# Designing a nanobody against a Denitrovibrio acetiphilus exonuclease

The target was the protein annotated as exonuclease RNase T and DNA polymerase III from Denitrovibrio acetiphilus, or possibly one domain of it.

Target sequence: MPLFRNKEALMAQKVYIDMKTSGISPSKGEIIEICALKPDVDLMTYEMFHAYIKINSDISEIFTEIEGISKEMLDEHGVSIEDAIARFDMFVTGCEIVSFVPEYDLTFLKDAYSKCGLIFNHKVINAVRTGTKETIPTGKSLDEISNYLKVPHHGSDSTIKACEVIAKIHSKTL

Starting nanobody, numbered sequentially along the chain: EVQLVESGGGLVQAGGSLRLSCVASGITLSTFLAAWYRQPPGNERDWVATIKIGRLRYADSVKGRFTVSRDNAKNTLYLQMNSLEPEDTATYYCWDHDEDIWGQGTLVTVSS

Modelled complex:
Amino acid sequence: MPLFRNKEALMAQKVYIDMKTSGISPSKGEIIEICALKPDVDLMTYEMFHAYIKINSDISEIFTEIEGISKEMLDEHGVSIEDAIARFDMFVTGCEIVSFVPEYDLTFLKDAYSKCGLIFNHKVINAVRTGTKETIPTGKSLDEISNYLKVPHHGSDSTIKACEVIAKIHSKTL
Amino acid sequence: EVQLVESGGGLVQAGGSLRLSCVASGITLSTFLAAWYRQPPGNERDWVATIKIGRLRYADSVKGRFTVSRDNAKNTLYLQMNSLEPEDTATYYCWDHDEDIWGQGTLVTVSS
Repeated sequence: MPLFRNKEALMAQKVYIDMKTSGISPSKGEIIEICALKPDVDLMTYEMFHAYIKINSDISEIFTEIEGISKEMLDEHGVSIEDAIARFDMFVTGCEIVSFVPEYDLTFLKDAYSKCGLIFNHKVINAVRTGTKETIPTGKSLDEISNYLKVPHHGSDSTIKACEVIAKIHSKTL
Repeated sequence: EVQLVESGGGLVQAGGSLRLSCVASGITLSTFLAAWYRQPPGNERDWVATIKIGRLRYADSVKGRFTVSRDNAKNTLYLQMNSLEPEDTATYYCWDHDEDIWGQGTLVTVSS
């Protein structure tokens, strides 16, 4: 009897998230892009949720440069925050959420949920801090950790690519 | 008392490398958002690279050649510049979002 297969099937499903914002805190900005990635058992394919989110405020020139997302692009391609949060919540329900920057992501998610009349109730863990390896430096960027762990990637400039890198990093630090 | 000080600029031949440093004093460099900008002679300031809450972003003109990084213990932001071209000649500035302050700049000159 393959007891180890049954034990693996009982482990919580992980979902890897990344977001872009129009500011560094909910008082100064909003979520403008969000991705959640749920790998299949073979780790070669995954389910994905992705949305651009319409906002009512402008995006500063600095944040437009940094995030590569303009107000015009959001007006054209974004969905409402209510739609994005409802779909995101359904996608991550029953999963353990993994983030490279959980305190930052959690702060924005709590604010967005609250604005939609919802309470954020999901467990969020750090992609890097779940490992036992003491050699991983703290305070480093996703790209720096990727290079340190020799995770192949072509950057993390989109939320989709960032989620893929986060999943690989988390796998290596367990 | 609160300031950012860039260093590491100088004259370098095309194809060469330089590493710029930006040391903060009187504050802790923002872990959320800090950036490098440059101002070519006679031109406007251009964005070069950003470190934002664990993400790196680069202007298209420097992707693959420049690397931004941070050393929290030294309260220092770095810009590693490789495969330098004459078009990279500029005064390079670091910027910290939390305090909205700039350094004095460090001049990089790339000769043919």

All structures and binding outcomes described here were computed from models of the complex rather than measured.

## 1. R55S

Predicted affinity for the target fell sharply after R55S. In the starting design, which was the initial baseline, Arg55 of the binder's CDR2 formed a salt bridge with target Asp18 and lay against target Leu142. The serine variant could not be placed reliably on the target. Serine has neither the charge nor the reach of arginine, so an anchor was probably lost.

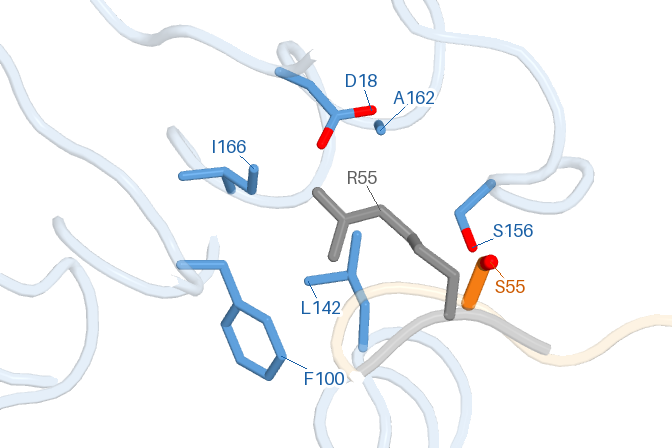
R55S near target Asp18 and Leu142, with the old side chain in gray, the new one in orange and target residues in blue. In every panel, a dashed line is a polar contact in that particular model; the text counts only contacts that most of the models share.

## 2. R57K

Compared with the baseline, R57K was predicted to leave binding about the same. Binder Arg57, in CDR2, touched target Ile66 and hydrogen-bonded to its backbone, but sat close to the like charge of target Lys20. Lysine lost the hydrogen bond while keeping both the packing and the potential repulsion. The baseline was retained.

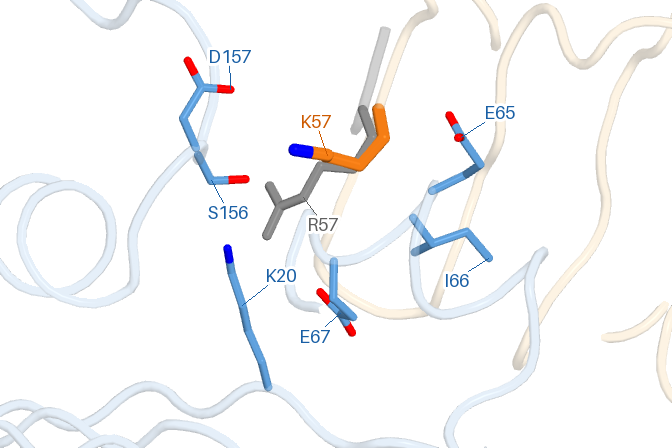
R57K beside target Lys20 and Ile66.

## 3. T50R

With T50R, the modeled association with the target improved. Binder Thr50, in CDR2, had simply rested against target Ile66. Arginine preserved that contact and reached target Glu67 and Asp157 to form salt bridges, a plausible source of the gain.

The pose also shifted. Binder Phe32 met the target stretch from Thr21 to Gly23, and binder Arg57 was no longer close to target Lys20, although binder Lys52 lost its hydrogen bond to target Tyr104. This variant became the baseline.

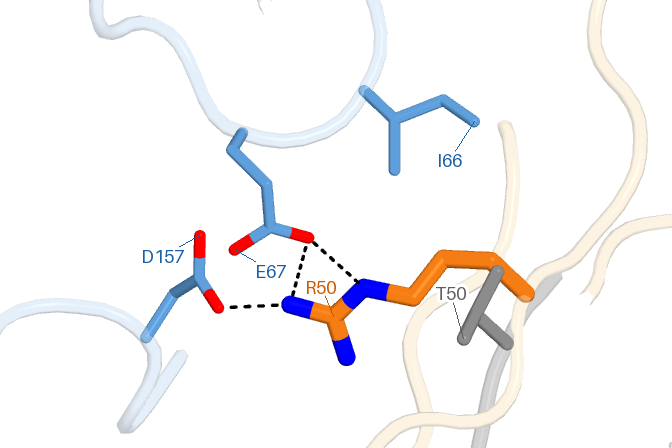
T50R with target Ile66, Glu67 and Asp157.

## 4. G54K

The G54K variant was expected to bind about as well as the baseline. Binder Gly54, in CDR2, made a backbone-to-backbone hydrogen bond with target Leu142. Lysine kept it, added salt bridges to target Asp18 and Asp105, and ran alongside target Phe100, Val101 and Tyr104. However, binder Arg55 exchanged target Asp18 for Asp143, and binder Ile53 lost touch with target Ile24. Gains and losses may have canceled, and the mutation was not kept here.

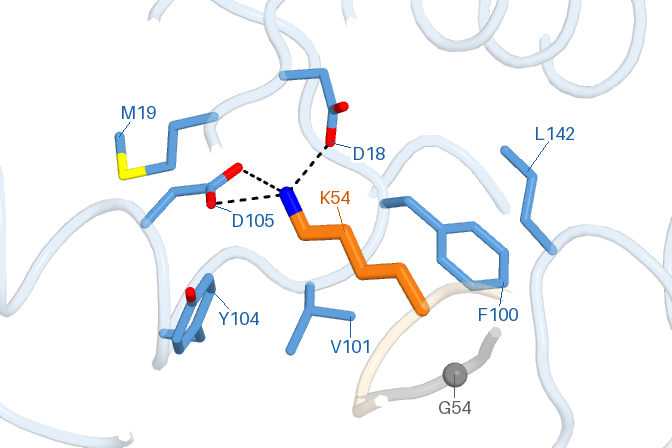
G54K among target Asp18, Tyr104, Asp105 and Leu142.

## 5. R57Y

The binder with R57Y underperformed the baseline in the predictions. Binder Arg57 now lay against target Asp157 while hydrogen-bonding to the backbone of target Ile66. Tyrosine retained only the Asp157 contact, and binder Leu56 lost a backbone hydrogen bond to target Asp143. A flexible, positive side chain seemed better suited to this acidic neighborhood than a neutral ring.

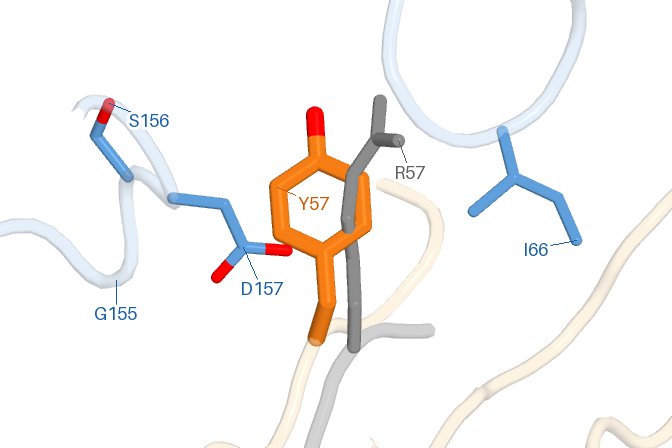
R57Y near target Ile66 and Asp157.

## 6. A35W

The computed change in binding for A35W was a large decrease. Binder Ala35, in CDR1, only grazed target Ile66, and with tryptophan in its place no dependable binding arrangement emerged. A light contact need not mean an empty cavity, and the bulky indole probably had no room.

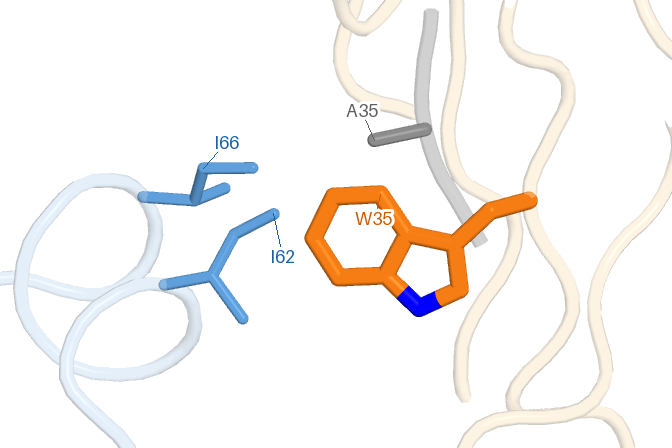
A35W beside target Ile62 and Ile66.

## 7. R55D

Predicted affinity was reduced after R55D. The mutation removed binder Arg55's salt bridge to target Asp18 and its contact with target Leu142, and placed a negative charge near target Asp143. Binder Arg50 also lost its bridge to target Asp157. Together with the serine result, this suggested that position 55 needed length, positive charge or both.

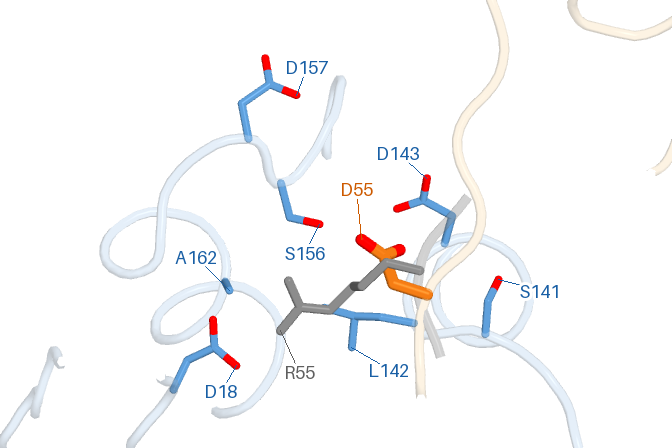
R55D near target Asp18, Leu142 and Asp143.

## 8. L33R

Against the baseline, L33R was predicted to make a much poorer binder. Leu33, in the binder's CDR1, sat against target Phe63, whereas the arginine variant had no well-defined pose. Arginine had been favored at position 50, but here it probably forced a charge against a nonpolar surface.

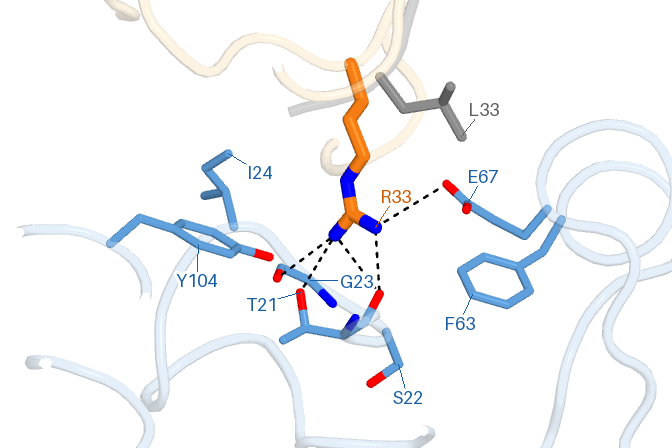
L33R near target Ile24, Phe63 and Glu67.

## 9. G54I

With G54I, the modeled association held roughly steady. Like glycine, binder Ile54 hydrogen-bonded through its backbone to target Leu142, and its side chain added contacts with target Phe100, Val101 and Ser141. Meanwhile, binder Ile53 lost target Val101 and binder Leu56 lost its hydrogen bond to target Asp143. The site evidently had room for a side chain, but hydrophobic bulk brought no net benefit, and glycine stayed.

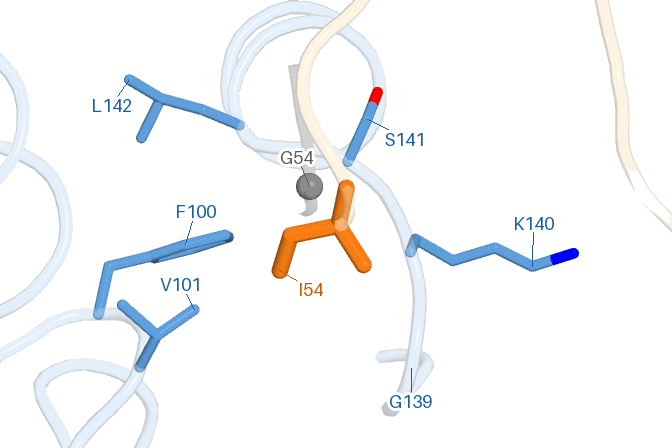
G54I with target Phe100, Val101, Ser141 and Leu142.

## 10. F32H

The F32H variant was expected to bind worse than the baseline. Binder Phe32, in CDR1, covered target Thr21, Ser22, Gly23, Ile24 and Phe63. The smaller, more polar histidine reached only Ile24. A new salt bridge between binder Glu99 and target Lys28 apparently could not make up for the lost packing.

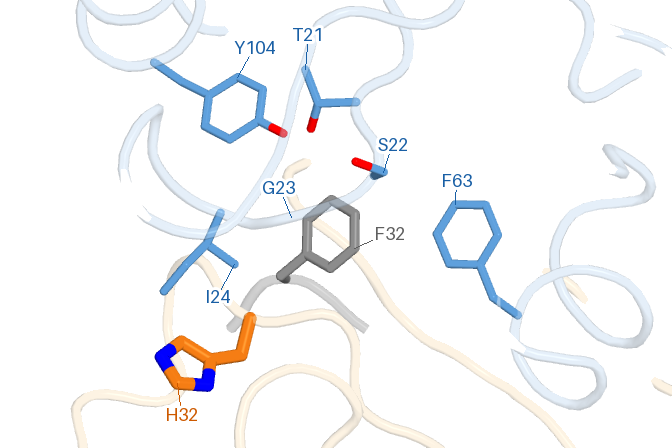
F32H beside target Thr21, Ser22, Gly23, Ile24 and Phe63.

## 11. R57K

The binder with R57K, now made alongside Arg50, outperformed the baseline in the predictions. Binder Lys57 hydrogen-bonded to the backbone of target Ile66 and lay against target Asp157, just as arginine had, so the contacts did not explain the gain. The same mutation had been neutral before T50R shifted the pose, a reminder that its effect depended on context. This variant became the baseline.

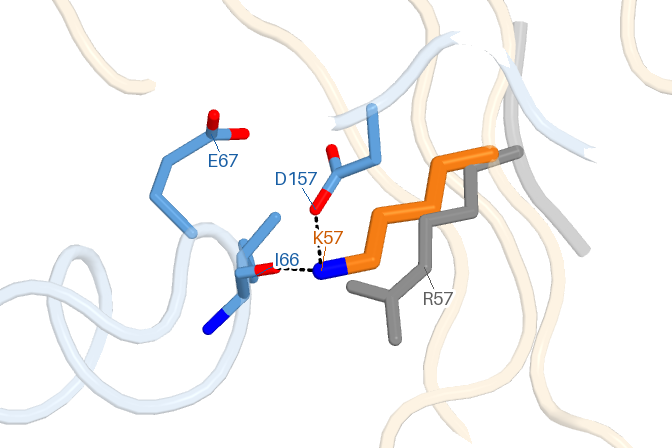
R57K with target Ile66, Glu67 and Asp157.

## 12. G54K

On the baseline containing Lys57, G54K gave an increase in computed binding strength. Binder Lys54 again kept glycine's backbone bond to target Leu142, added salt bridges to target Asp18 and Asp105, and touched target Val101 and Tyr104. Binder Arg55 again switched from target Asp18 to Asp143.

Charge pairing probably helped, although such similar contacts left it unclear why the earlier attempt had been neutral. G54K was carried forward.

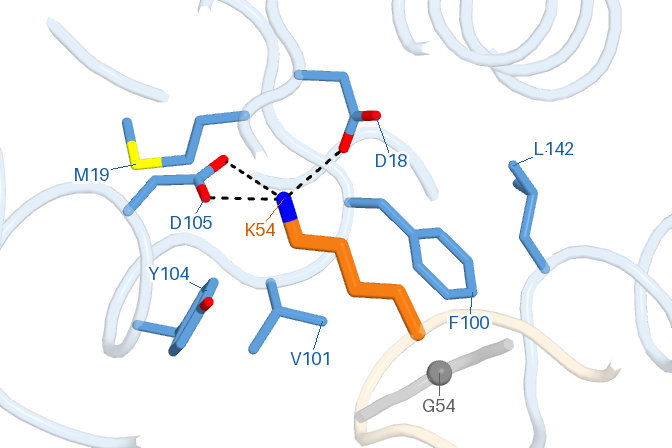
G54K among target Asp18, Val101, Tyr104, Asp105 and Leu142.

## 13. L33Y

Predicted affinity declined after L33Y. Binder Tyr33 maintained leucine's contact with target Phe63 and added packing and a hydrogen bond with target Glu67. Its neighbors fared less well: binder Phe32 lost target Thr21 and Phe63, and binder Lys52 no longer lay against target Glu67. The larger ring may have crowded them in this background, and leucine was retained.

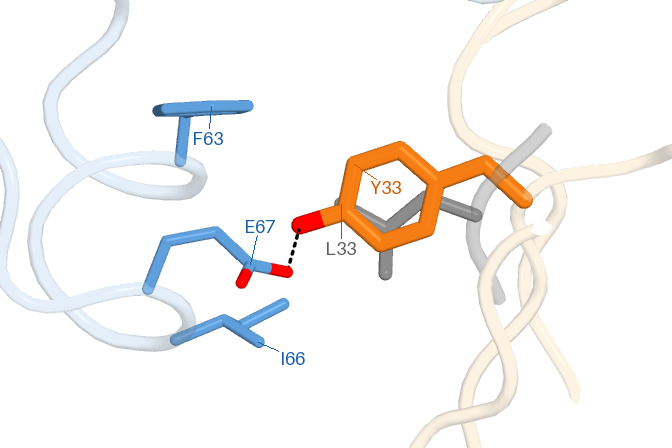
L33Y beside target Phe63, Ile66 and Glu67.

## 14. L56K

Relative to the baseline, L56K was predicted to leave binding essentially unchanged. Binder Leu56, in CDR2, touched target Ser141, Asp143 and Glu144, with a backbone hydrogen bond to Asp143. Lysine gained a salt bridge to Glu144 but gave up Asp143, while binder Arg55 lost a bridge to target Asp157. The exchange appeared to be even, and the baseline stood.

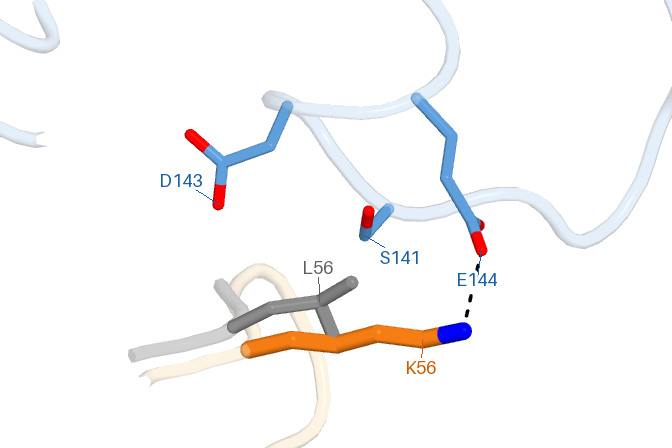
L56K with target Ser141, Asp143 and Glu144.

## 15. W95F

With W95F, the modeled association deteriorated markedly. Binder Trp95, in CDR3, spanned target Ile62 and Ile66, whereas phenylalanine reached only Ile62. Contacts also changed in the binder's CDR2, where Arg55 left target Leu142 and Asp143 for Asp18. The full indole may have been needed to seat the binder on this hydrophobic patch.

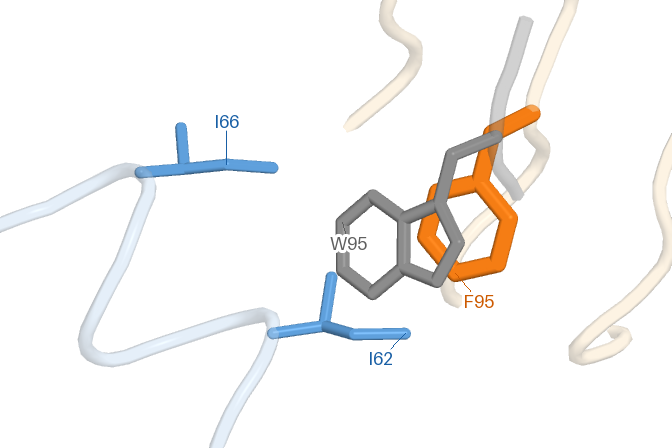
W95F against target Ile62 and Ile66.

## 16. I53L

The I53L variant was expected to bind less well than the baseline. At this CDR2 position of the binder, both isoleucine and leucine touched target Tyr104. The losses appeared next door, where binder Lys54 gave up its salt bridges to target Asp18 and Asp105 and its contact with Tyr104. Moving the branch away from the β-carbon may have altered how the loop presented that lysine.

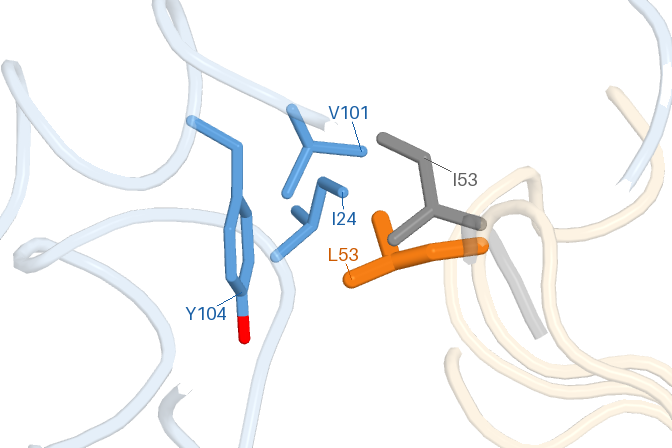
I53L near target Ile24, Val101 and Tyr104.

## 17. L33Y + K52E + L56K

The binder with L33Y + K52E + L56K was predicted to outbind the baseline. Binder Tyr33 extended leucine's contact with target Phe63 to Ile66 and Glu67, hydrogen-bonding to the latter. In the binder's CDR2, Lys52 had formed a salt bridge with that same Glu67, but Glu52 made no persistent target contact. Binder Lys56 again traded target Asp143 for a bridge to Glu144. Binder Arg55 returned to target Asp18, giving up its bridges to Asp143 and Asp157.

Individually, L33Y had been unfavorable and L56K neutral, and K52E was never tested alone. Removing Lys52 may have freed Glu67 for the tyrosine, but no single mutation could be credited. All three were carried forward.

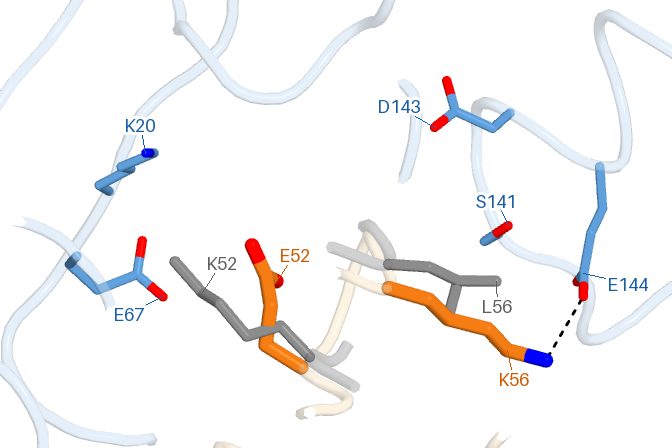
L56K and K52E, with target Lys20, Glu67, Ser141, Asp143 and Glu144.

## 18. I53V

The computed change in binding for I53V was negligible. Binder Ile53 now touched target Ile24, Val101 and Tyr104, and the shorter valine lost only Ile24, although binder Arg55 and Lys57 also lost interactions with target Asp157. Valine is β-branched like isoleucine, which may explain why it was tolerated where leucine had not been. Isoleucine was retained.

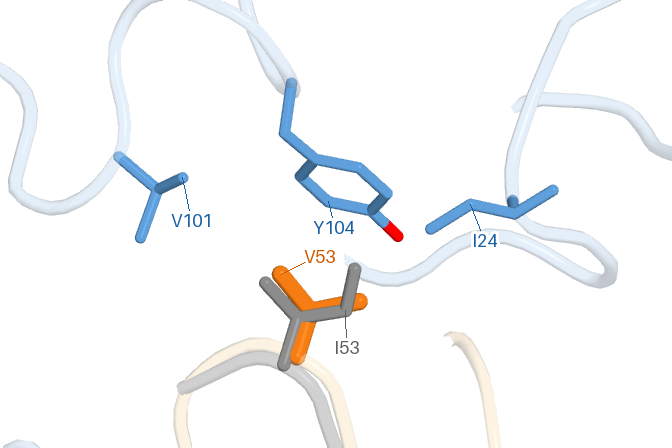
I53V near target Ile24, Val101 and Tyr104.

## The final design

The best design was variant 17, which carried L33Y + T50R + K52E + G54K + L56K + R57K. It was predicted to bind far better than the starting nanobody, and its interface was modeled with confidence.

Final sequence: EVQLVESGGGLVQAGGSLRLSCVASGITLSTFYAAWYRQPPGNERDWVARIEIKRKKYADSVKGRFTVSRDNAKNTLYLQMNSLEPEDTATYYCWDHDEDIWGQGTLVTVSS

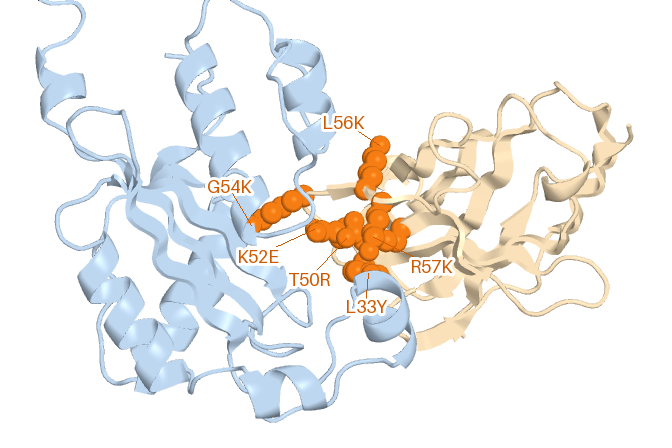
The whole final complex, with the target in pale blue, the binder in pale orange and side chains that differ from the start as orange spheres.

## What this target wants from a binder

The predictions favored long, positive side chains in CDR2, facing the target's acidic residues. Binder Arg50 paired with target Glu67 and Asp157, binder Lys54 with target Asp18 and Asp105, binder Arg55 with target Asp18, and binder Lys57 with target Asp157. More positive charge was not always better, since lysine at binder position 56 was neutral alone and the best design had glutamate at 52.

They also favored large aromatic residues on the nonpolar surface: binder Phe32 over target Thr21 to Ile24 and Phe63, and binder Trp95 against target Ile62. The binder's framework residues Tyr37 and Trp47 covered target Ile66, though neither was varied. Binder position 53 preferred a β-branched hydrophobic residue beside target Val101 and Tyr104. Position 33 accepted leucine, with tyrosine favored only in the company of Glu52 and Lys56.

The models argued against great bulk at binder position 35, arginine at 33, smaller rings at 32 or 95, leucine at 53, a short or acidic residue at 55, and tyrosine at 57. Mutations that looked neutral or unfavorable were worth revisiting once their neighbors had changed.